# A nanobody against a Rubinisphaera antibiotic biosynthesis monooxygenase

The site on this antibiotic biosynthesis monooxygenase from Rubinisphaera spans helices and strands, mixing charged and nonpolar side chains. A binder must cover the oily patches while compensating any polar group it takes out of water. All structures and outcomes here come from computational prediction, not measurement.

Target: MFVINVILQVNNADDVSEVRDNLRRAGQLSRTEPGCHLFEVCQDQNNPQTFLLCERWESKQAWEVHREAEAFTTIYQPLVLPKVERTPYFCDLIE

Starting nanobody: QVQLVESGGGLVQAGDSLRLSCAASGRLSDVYRMGWFRQAPGKERERVASIYLGSDITDYADSVKGRFTISRDNAKRTLYLQMNTLKPEDTAVYYCAARDWDDNYYWGQGTQVTVSS

Predicted starting complex, target first:
């Protein structure tokens, strides 16, 4: 299992609503991709500019293929990434 | 996995133009953002310009907007910074930088730009 959690910090508060809507769309598409076990988009209750992407992929290769898929190339890269600071955490799952 | 080598720095007069180049090698397929940073003596390193490789969207520090242009040539694997209307406050070491999807940061060695009045 490949586990990645991503913190996205929206640079400009005025972009929060657009980023949230685009992350919703990207999440809906990403959950349908081969090898996606979980893709959840969360917003911090105390800081609306902070979003978390909770992702579980069958393998790192499945996640690398995701970076070439529709959600990533047509939504995340052009419409989200330039408006945020991205910090990924590659995790071991502790049960 | 990514190596960056800057060139094109030098001593110029205020009002001159200069073009910096950054030759990139290694695994560039994982790089999503490239840019130029600068550091003047006694100051913190600051962002000058960025380009997002998936979208080609660019961003500039306010101090250089309208004077500096970031661009790239995929065939040559080279990042450029065109610096026009140079000012003495642009004097710094300029660094090429890259950031990949695994959150690795890669830096060049830097190239000195000195603008005399």
């Amino acid at each position: 299992m490949f586990v990645i959690n991503v913190i996205l910090q929206v640079n400009n508060a005025d972009d929060v609503s657009e980023v949230r809507d685009n992350l919703r769309r990207a999440g809906q598409l990403s959950r349908t991709e081969p090898g996606c076990h979980l893709f959840e988009v969360c917003q911090d209750q105390n800081n609306p500019q902070t979003f978390l992407l909770c992702e579980r992929w069958e393998s790192k290769q499945a996640w690398e293929v995701h970076r070439e898929a529709e959600a990533f190339t047509t939504i995340y890269q052009p419409l989200v990434l330039p408006k945020v600071e991205r910090t990924p955490y590659f995790c071991d799952l502790i049960e | 996995q990514v190596q960056l080598v800057e060139s094109g720095g030098g001593l110029v007069q205020a009002g001159d133009s200069l073009r910096l180049s950054c030759a990139a090698s290694g695994r560039l397929s994982d790089v999503y953002r490239m840019g130029w940073f600068r550091q003047a003596p006694g100051k913190e390193r600051e962002r000058v310009a960025s380009i997002y490789l998936g979208s080609d969207i660019t961003d500039y520090a306010d101090s250089v907007k309208g004077r500096f242009t970031i661009s790239r040539d995929n065939a040559k694997r080279t990042l450029y910074l065109q610096m026009n209307t140079l000012k003495p406050e642009d004097t710094a070491v300029y660094y090429c930088a890259a950031r990949d999807w695994d959150d690795n940061y890669y830096w060049g060695q830097g190239t000195q730009v000195t603008v005399s009045s």

Residues are numbered sequentially along each chain, not by an antibody scheme. Every trial mutates the current lead, initially the starting nanobody, whose binding loops are CDR1, CDR2 and CDR3.

## Glutamate in place of Asp103

With glutamate in place of Asp103 in CDR3, the complex is predicted to form less readily. The longer acid still lies against the target's Pro88 and adds a salt bridge to its Arg86. However, binder Arg33 and Asp102 lose their bridges to target Glu85 and Lys60, which may outweigh the addition. Aspartate stays.

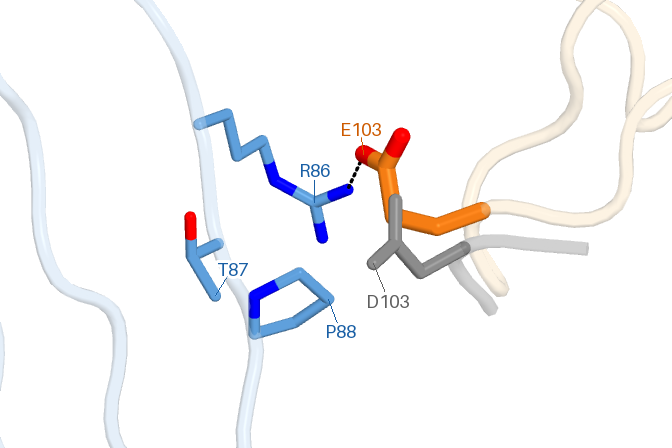
Glutamate in place of Asp103 near target Arg86 and Pro88, with the old side chain gray, the new one orange and target residues blue. Only one of the repeated predictions is pictured each time, with dashes for its possible hydrogen bonds; the text follows the consensus of the predictions, so the two can differ.

## Valine in place of Ile57, leucine in place of Trp101

Given valine in place of Ile57 (CDR2) and leucine in place of Trp101 (CDR3), predicted binding rises. Valine preserves the contact with target Pro82. Leucine keeps the target's Arg67, Phe72 and a backbone hydrogen bond to Arg86, but gives up tryptophan's packing against Tyr76, Gln77, Leu81 and Arg86.

The backbone of binder Leu53 now hydrogen-bonds to target Gln77, and binder Asp102 switches its salt bridge from target Lys60 to Arg67. Neither mutation can be credited alone; both enter the current lead.

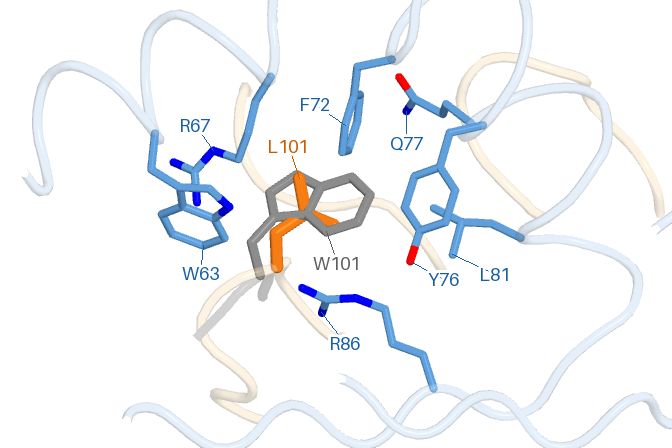
Leucine in place of Trp101 among target Arg67, Phe72, Tyr76, Gln77, Leu81 and Arg86.

## Leucine in place of Tyr52

Leucine in place of Tyr52 in CDR2 is modelled to bind far worse than the current lead. Tyrosine rests on target Leu81 and Pro82, whereas leucine only grazes Leu81. Binder Leu53 and Ser55 also lose their hold on target Gln77 and Pro78, suggesting that the ring helps seat the loop. Tyrosine remains.

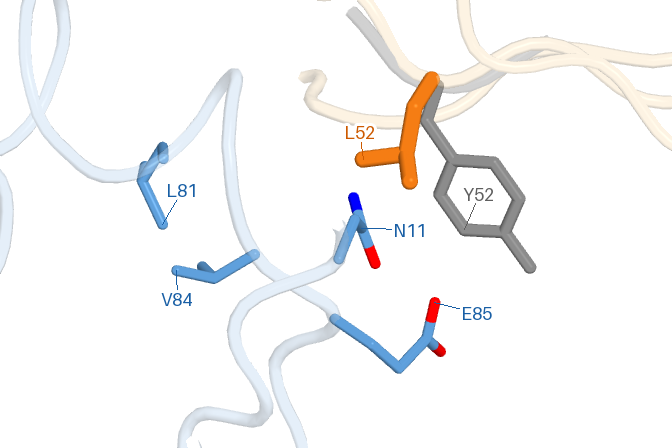
Leucine in place of Tyr52 near target Leu81 and Glu85, with the old binder overlaid on the new pose.

## Tyrosine in place of Ser55

For tyrosine in place of Ser55 in CDR2, the computed verdict is a large loss. Both residues contact target Pro78, so the contacts do not explain the result, though the ring may be too bulky. Serine is kept.

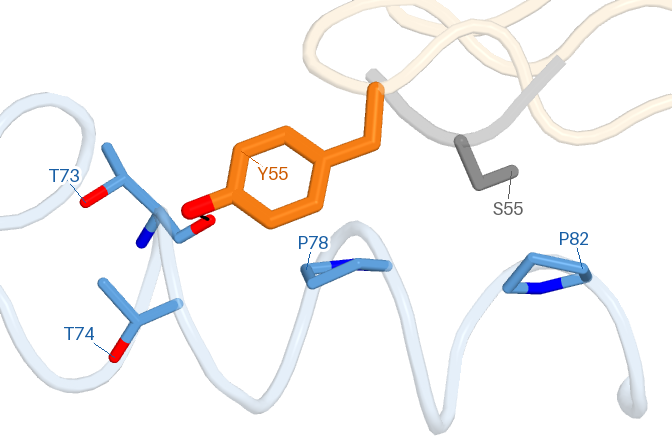
Tyrosine in place of Ser55 near target Thr73, Pro78 and Pro82.

## Asparagine in place of Arg99

With asparagine in place of Arg99 in CDR3, the predicted grip is about as tight as before. Arginine's salt bridge to target Glu85 and hydrogen bond to the Arg86 backbone disappear without replacement. Such polar contacts may barely repay the cost of shedding water. The current lead is unchanged.

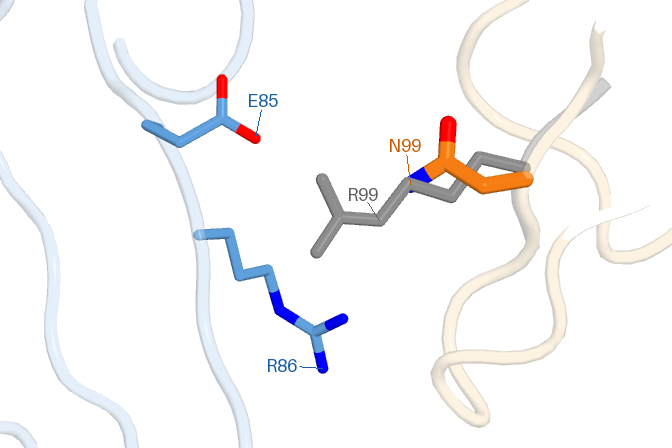
Asparagine in place of Arg99 near target Glu85 and Arg86.

## Histidine in place of Tyr32, arginine in place of Leu101

For histidine in place of Tyr32 (CDR1) with arginine in place of Leu101, we expect much weaker binding. The original residues cover target Leu81, Arg67 and Phe72; the variant cannot be placed reliably. A positive charge near the target's Arg67 and Arg86 could be costly, but either mutation may be responsible. Neither is kept.

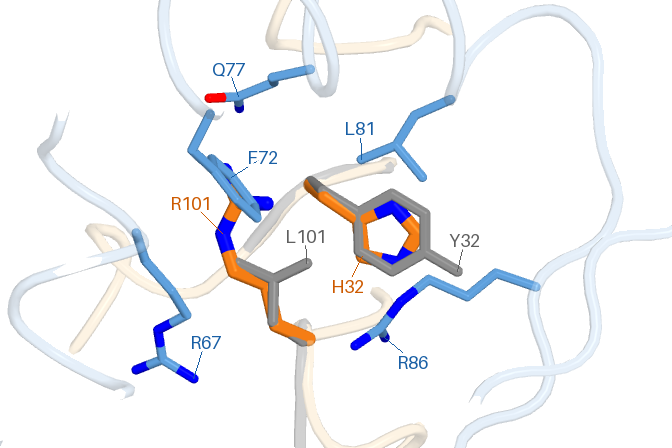
Histidine in place of Tyr32 and arginine in place of Leu101, laid onto the earlier pose near target Arg67, Phe72, Leu81 and Arg86.

## Glutamate in place of Tyr32

If the binder carries glutamate in place of Tyr32, the complex is predicted to form far less readily. No dependable pose emerges. Tyrosine covers target Leu81, a nonpolar surface that a carboxylate probably suits poorly. The ring stays.

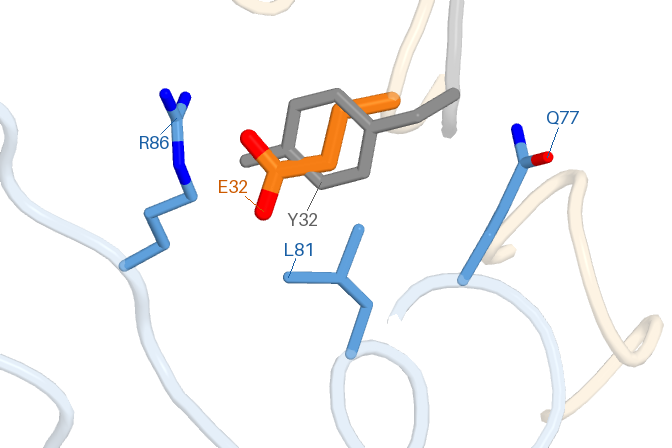
Glutamate in place of Tyr32 near target Gln77, Leu81 and Arg86.

## Glutamate in place of Asp103, with Val57 and Leu101 present

Given glutamate in place of Asp103 in this background, predicted binding drops sharply. Again it retains target Pro88 and bridges to Arg86, while binder Leu53 loses its bond to target Gln77. In both backgrounds, reaching the new partner may shift the binder unfavorably. Aspartate remains.

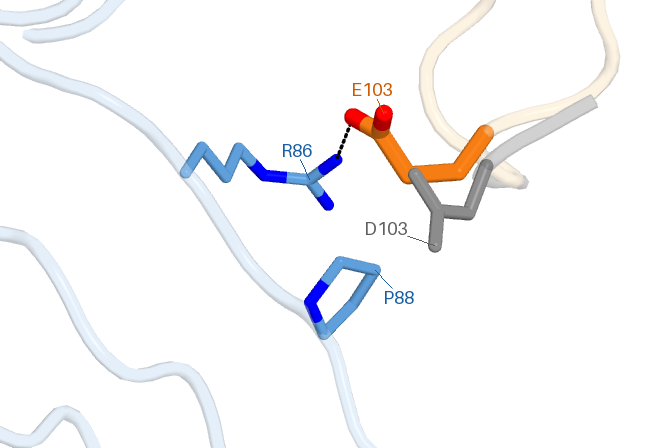
Glutamate in place of Asp103 beside target Arg86 and Pro88.

## Glycine in place of Tyr52

Glycine in place of Tyr52 is modelled to bind far worse than the current lead, with no well-defined pose. Removing the side chain presumably uncovers target Leu81 and Pro82 and loosens the loop. The mutation is dropped.

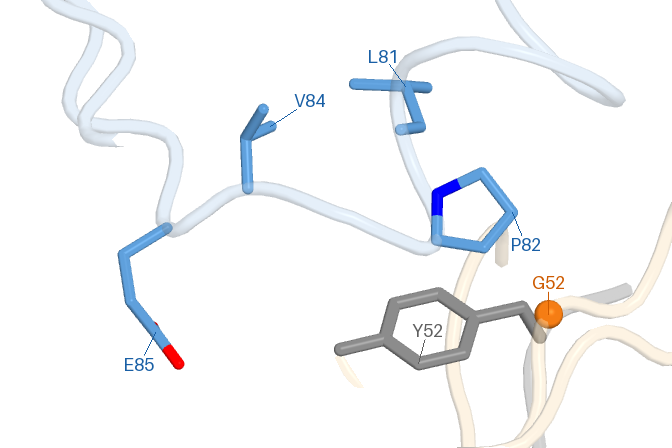
Glycine in place of Tyr52 near target Leu81 and Pro82.

## Tyrosine in place of Leu53, glutamate in place of Leu101

For tyrosine in place of Leu53 (CDR2) with glutamate in place of Leu101, the computed verdict is a large loss. The leucines provide backbone bonds to target Gln77 and Arg86; the variant's pose is uncertain. Glutamate may sit poorly against target Phe72 despite the nearby arginines, but its effect is not isolated. Both leucines stay.

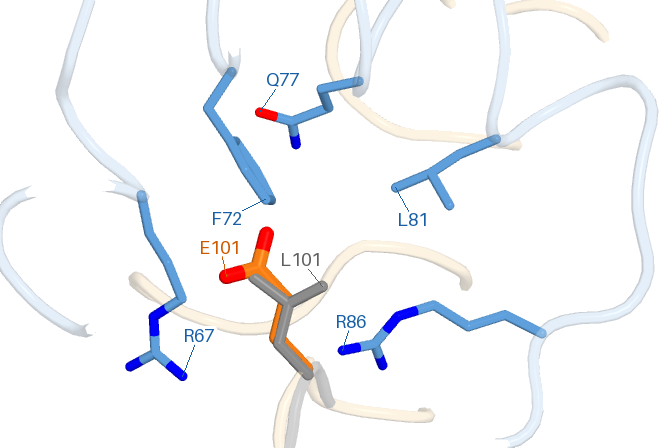
Glutamate in place of Leu101, laid onto the earlier pose near target Arg67, Phe72 and Arg86.

## Methionine in place of Tyr52, leucine in place of Gly54

With methionine in place of Tyr52 and leucine in place of Gly54, both in CDR2, the predicted grip is much looser. Methionine keeps target Leu81 and Pro82, and leucine presses on Gln77, which glycine only brushes. Binder Arg33 gains a hydrogen bond to the target's Leu81 backbone, but binder Leu53 loses its bond to Gln77. Either the missing ring or the added bulk could matter. Neither mutation is retained.

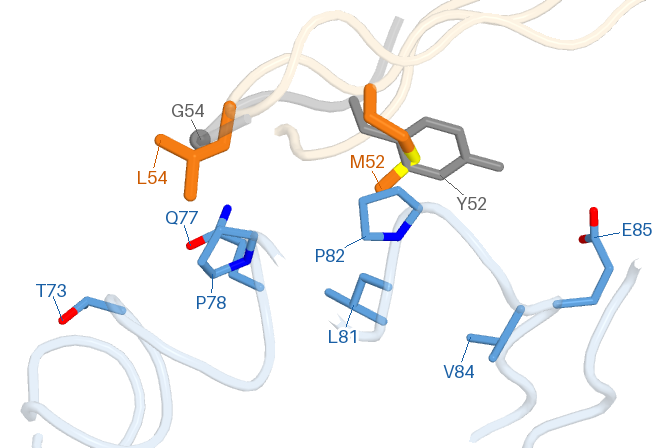
Methionine in place of Tyr52 and leucine in place of Gly54 near target Gln77, Pro78, Leu81 and Pro82.

## Glutamate in place of Tyr52, glutamine in place of Arg99

For glutamate in place of Tyr52 with glutamine in place of Arg99, we expect much weaker binding. The pose is unresolved. Since asparagine is tolerated at binder position 99, the likelier cause is trading the ring for a charge beside target Leu81 and Pro82. The pair is discarded.

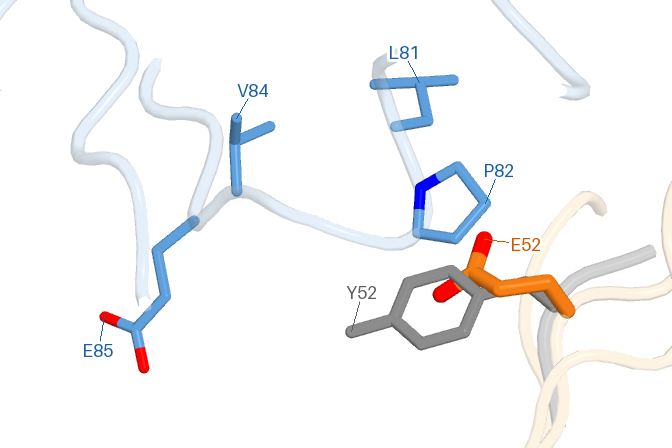
Glutamate in place of Tyr52 near target Leu81, Pro82 and Glu85.

## Glutamine in place of Tyr105

If the binder carries glutamine in place of Tyr105 in CDR3, the complex is predicted to form more readily. Neither residue touches the target consistently, and binder Arg99 loses its links to target Glu85 and Arg86. The contacts leave the gain unexplained; an effect on loop shape is possible. Gln105 joins the current lead.

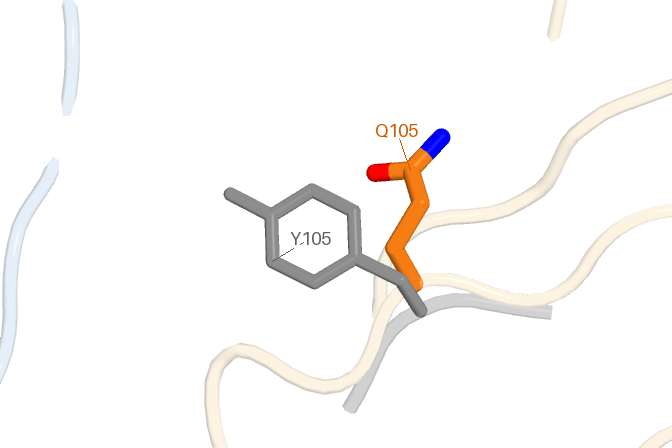
Glutamine in place of Tyr105, with no target residue close enough to draw.

## Serine in place of Gly54

Given serine in place of Gly54, predicted binding drops. Serine sits more firmly against target Gln77, but binder Leu53 loses its hydrogen bond to that residue. Even a small side chain may disturb this turn. Glycine stays.

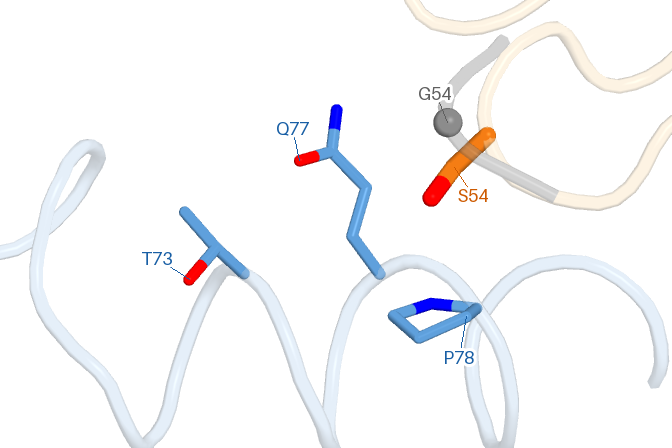
Serine in place of Gly54 near target Thr73, Gln77 and Pro78.

## Tryptophan in place of Leu101

Tryptophan in place of Leu101 is modelled to bind about as well as the current lead. It keeps the target's Arg67, Phe72 and Arg86 and adds Tyr76 and Leu81, while binder Leu53 loses its bond to target Gln77. These changes may cancel. Leucine is kept.

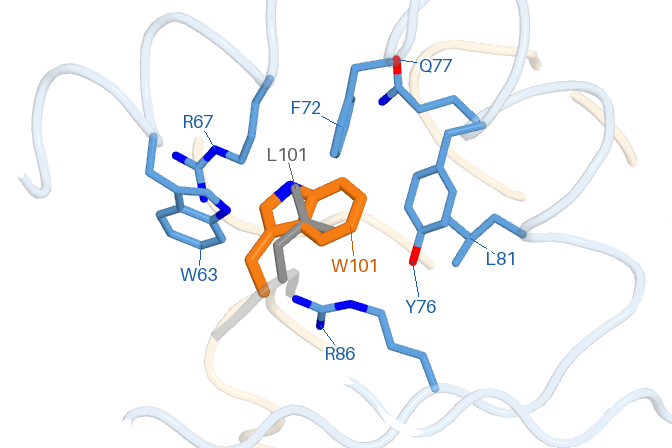
Tryptophan in place of Leu101 among target Arg67, Phe72, Tyr76, Leu81 and Arg86.

## Tyrosine in place of Asp102

For tyrosine in place of Asp102 in CDR3, the computed verdict is a gain. In the current lead, aspartate only skims target Trp63, Arg67 and Phe90. Tyrosine packs against Lys60, Trp63 and Phe90 and hydrogen-bonds to Glu64, probably because a ring with a polar tip matches this mixed patch. It is carried forward.

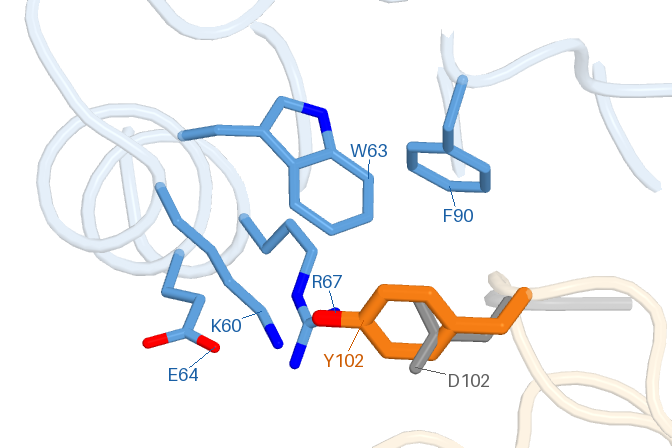
Tyrosine in place of Asp102 among target Lys60, Trp63, Glu64 and Phe90.

## What the target asks of a binder

The best design carries Val57, Leu101, Tyr102 and Gln105. It has a confidently modelled interface and is predicted to bind far better than the starting nanobody.

Final nanobody: QVQLVESGGGLVQAGDSLRLSCAASGRLSDVYRMGWFRQAPGKERERVASIYLGSDVTDYADSVKGRFTISRDNAKRTLYLQMNTLKPEDTAVYYCAARDLYDNQYWGQGTQVTVSS

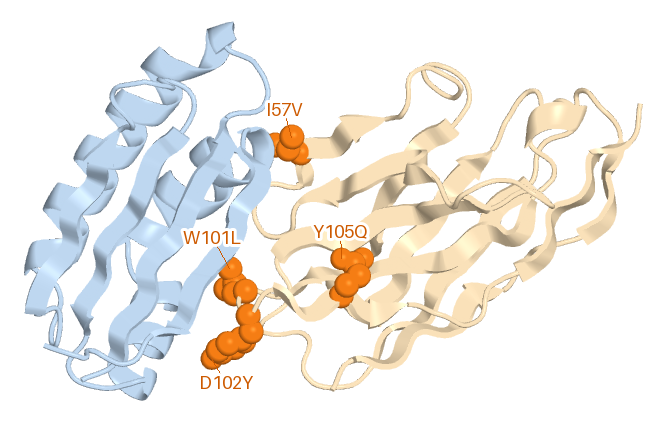
The final complex, with the target pale blue, the binder pale orange and side chains that differ from the start as orange spheres.

The predictions favor binder tyrosines at 32 and 52, over target Leu81 and Pro82, and at 102, against target Trp63 and Phe90. Binder position 101 accepts leucine or tryptophan against target Arg67 and Phe72, with a backbone bond to Arg86. Small residues suit binder positions 54 and 55, beside target Gln77 and Pro78, and glutamine is preferred to tyrosine at 105.

Binder Asp30 and Arg33 retain salt bridges to target Arg67 and Glu85, though neither is tested directly, while Arg99's bridge appears dispensable. The predictions argue against removing the rings at 32 and 52, enlarging 54 or 55, lengthening Asp103 to glutamate and, less certainly, placing a charge at 101.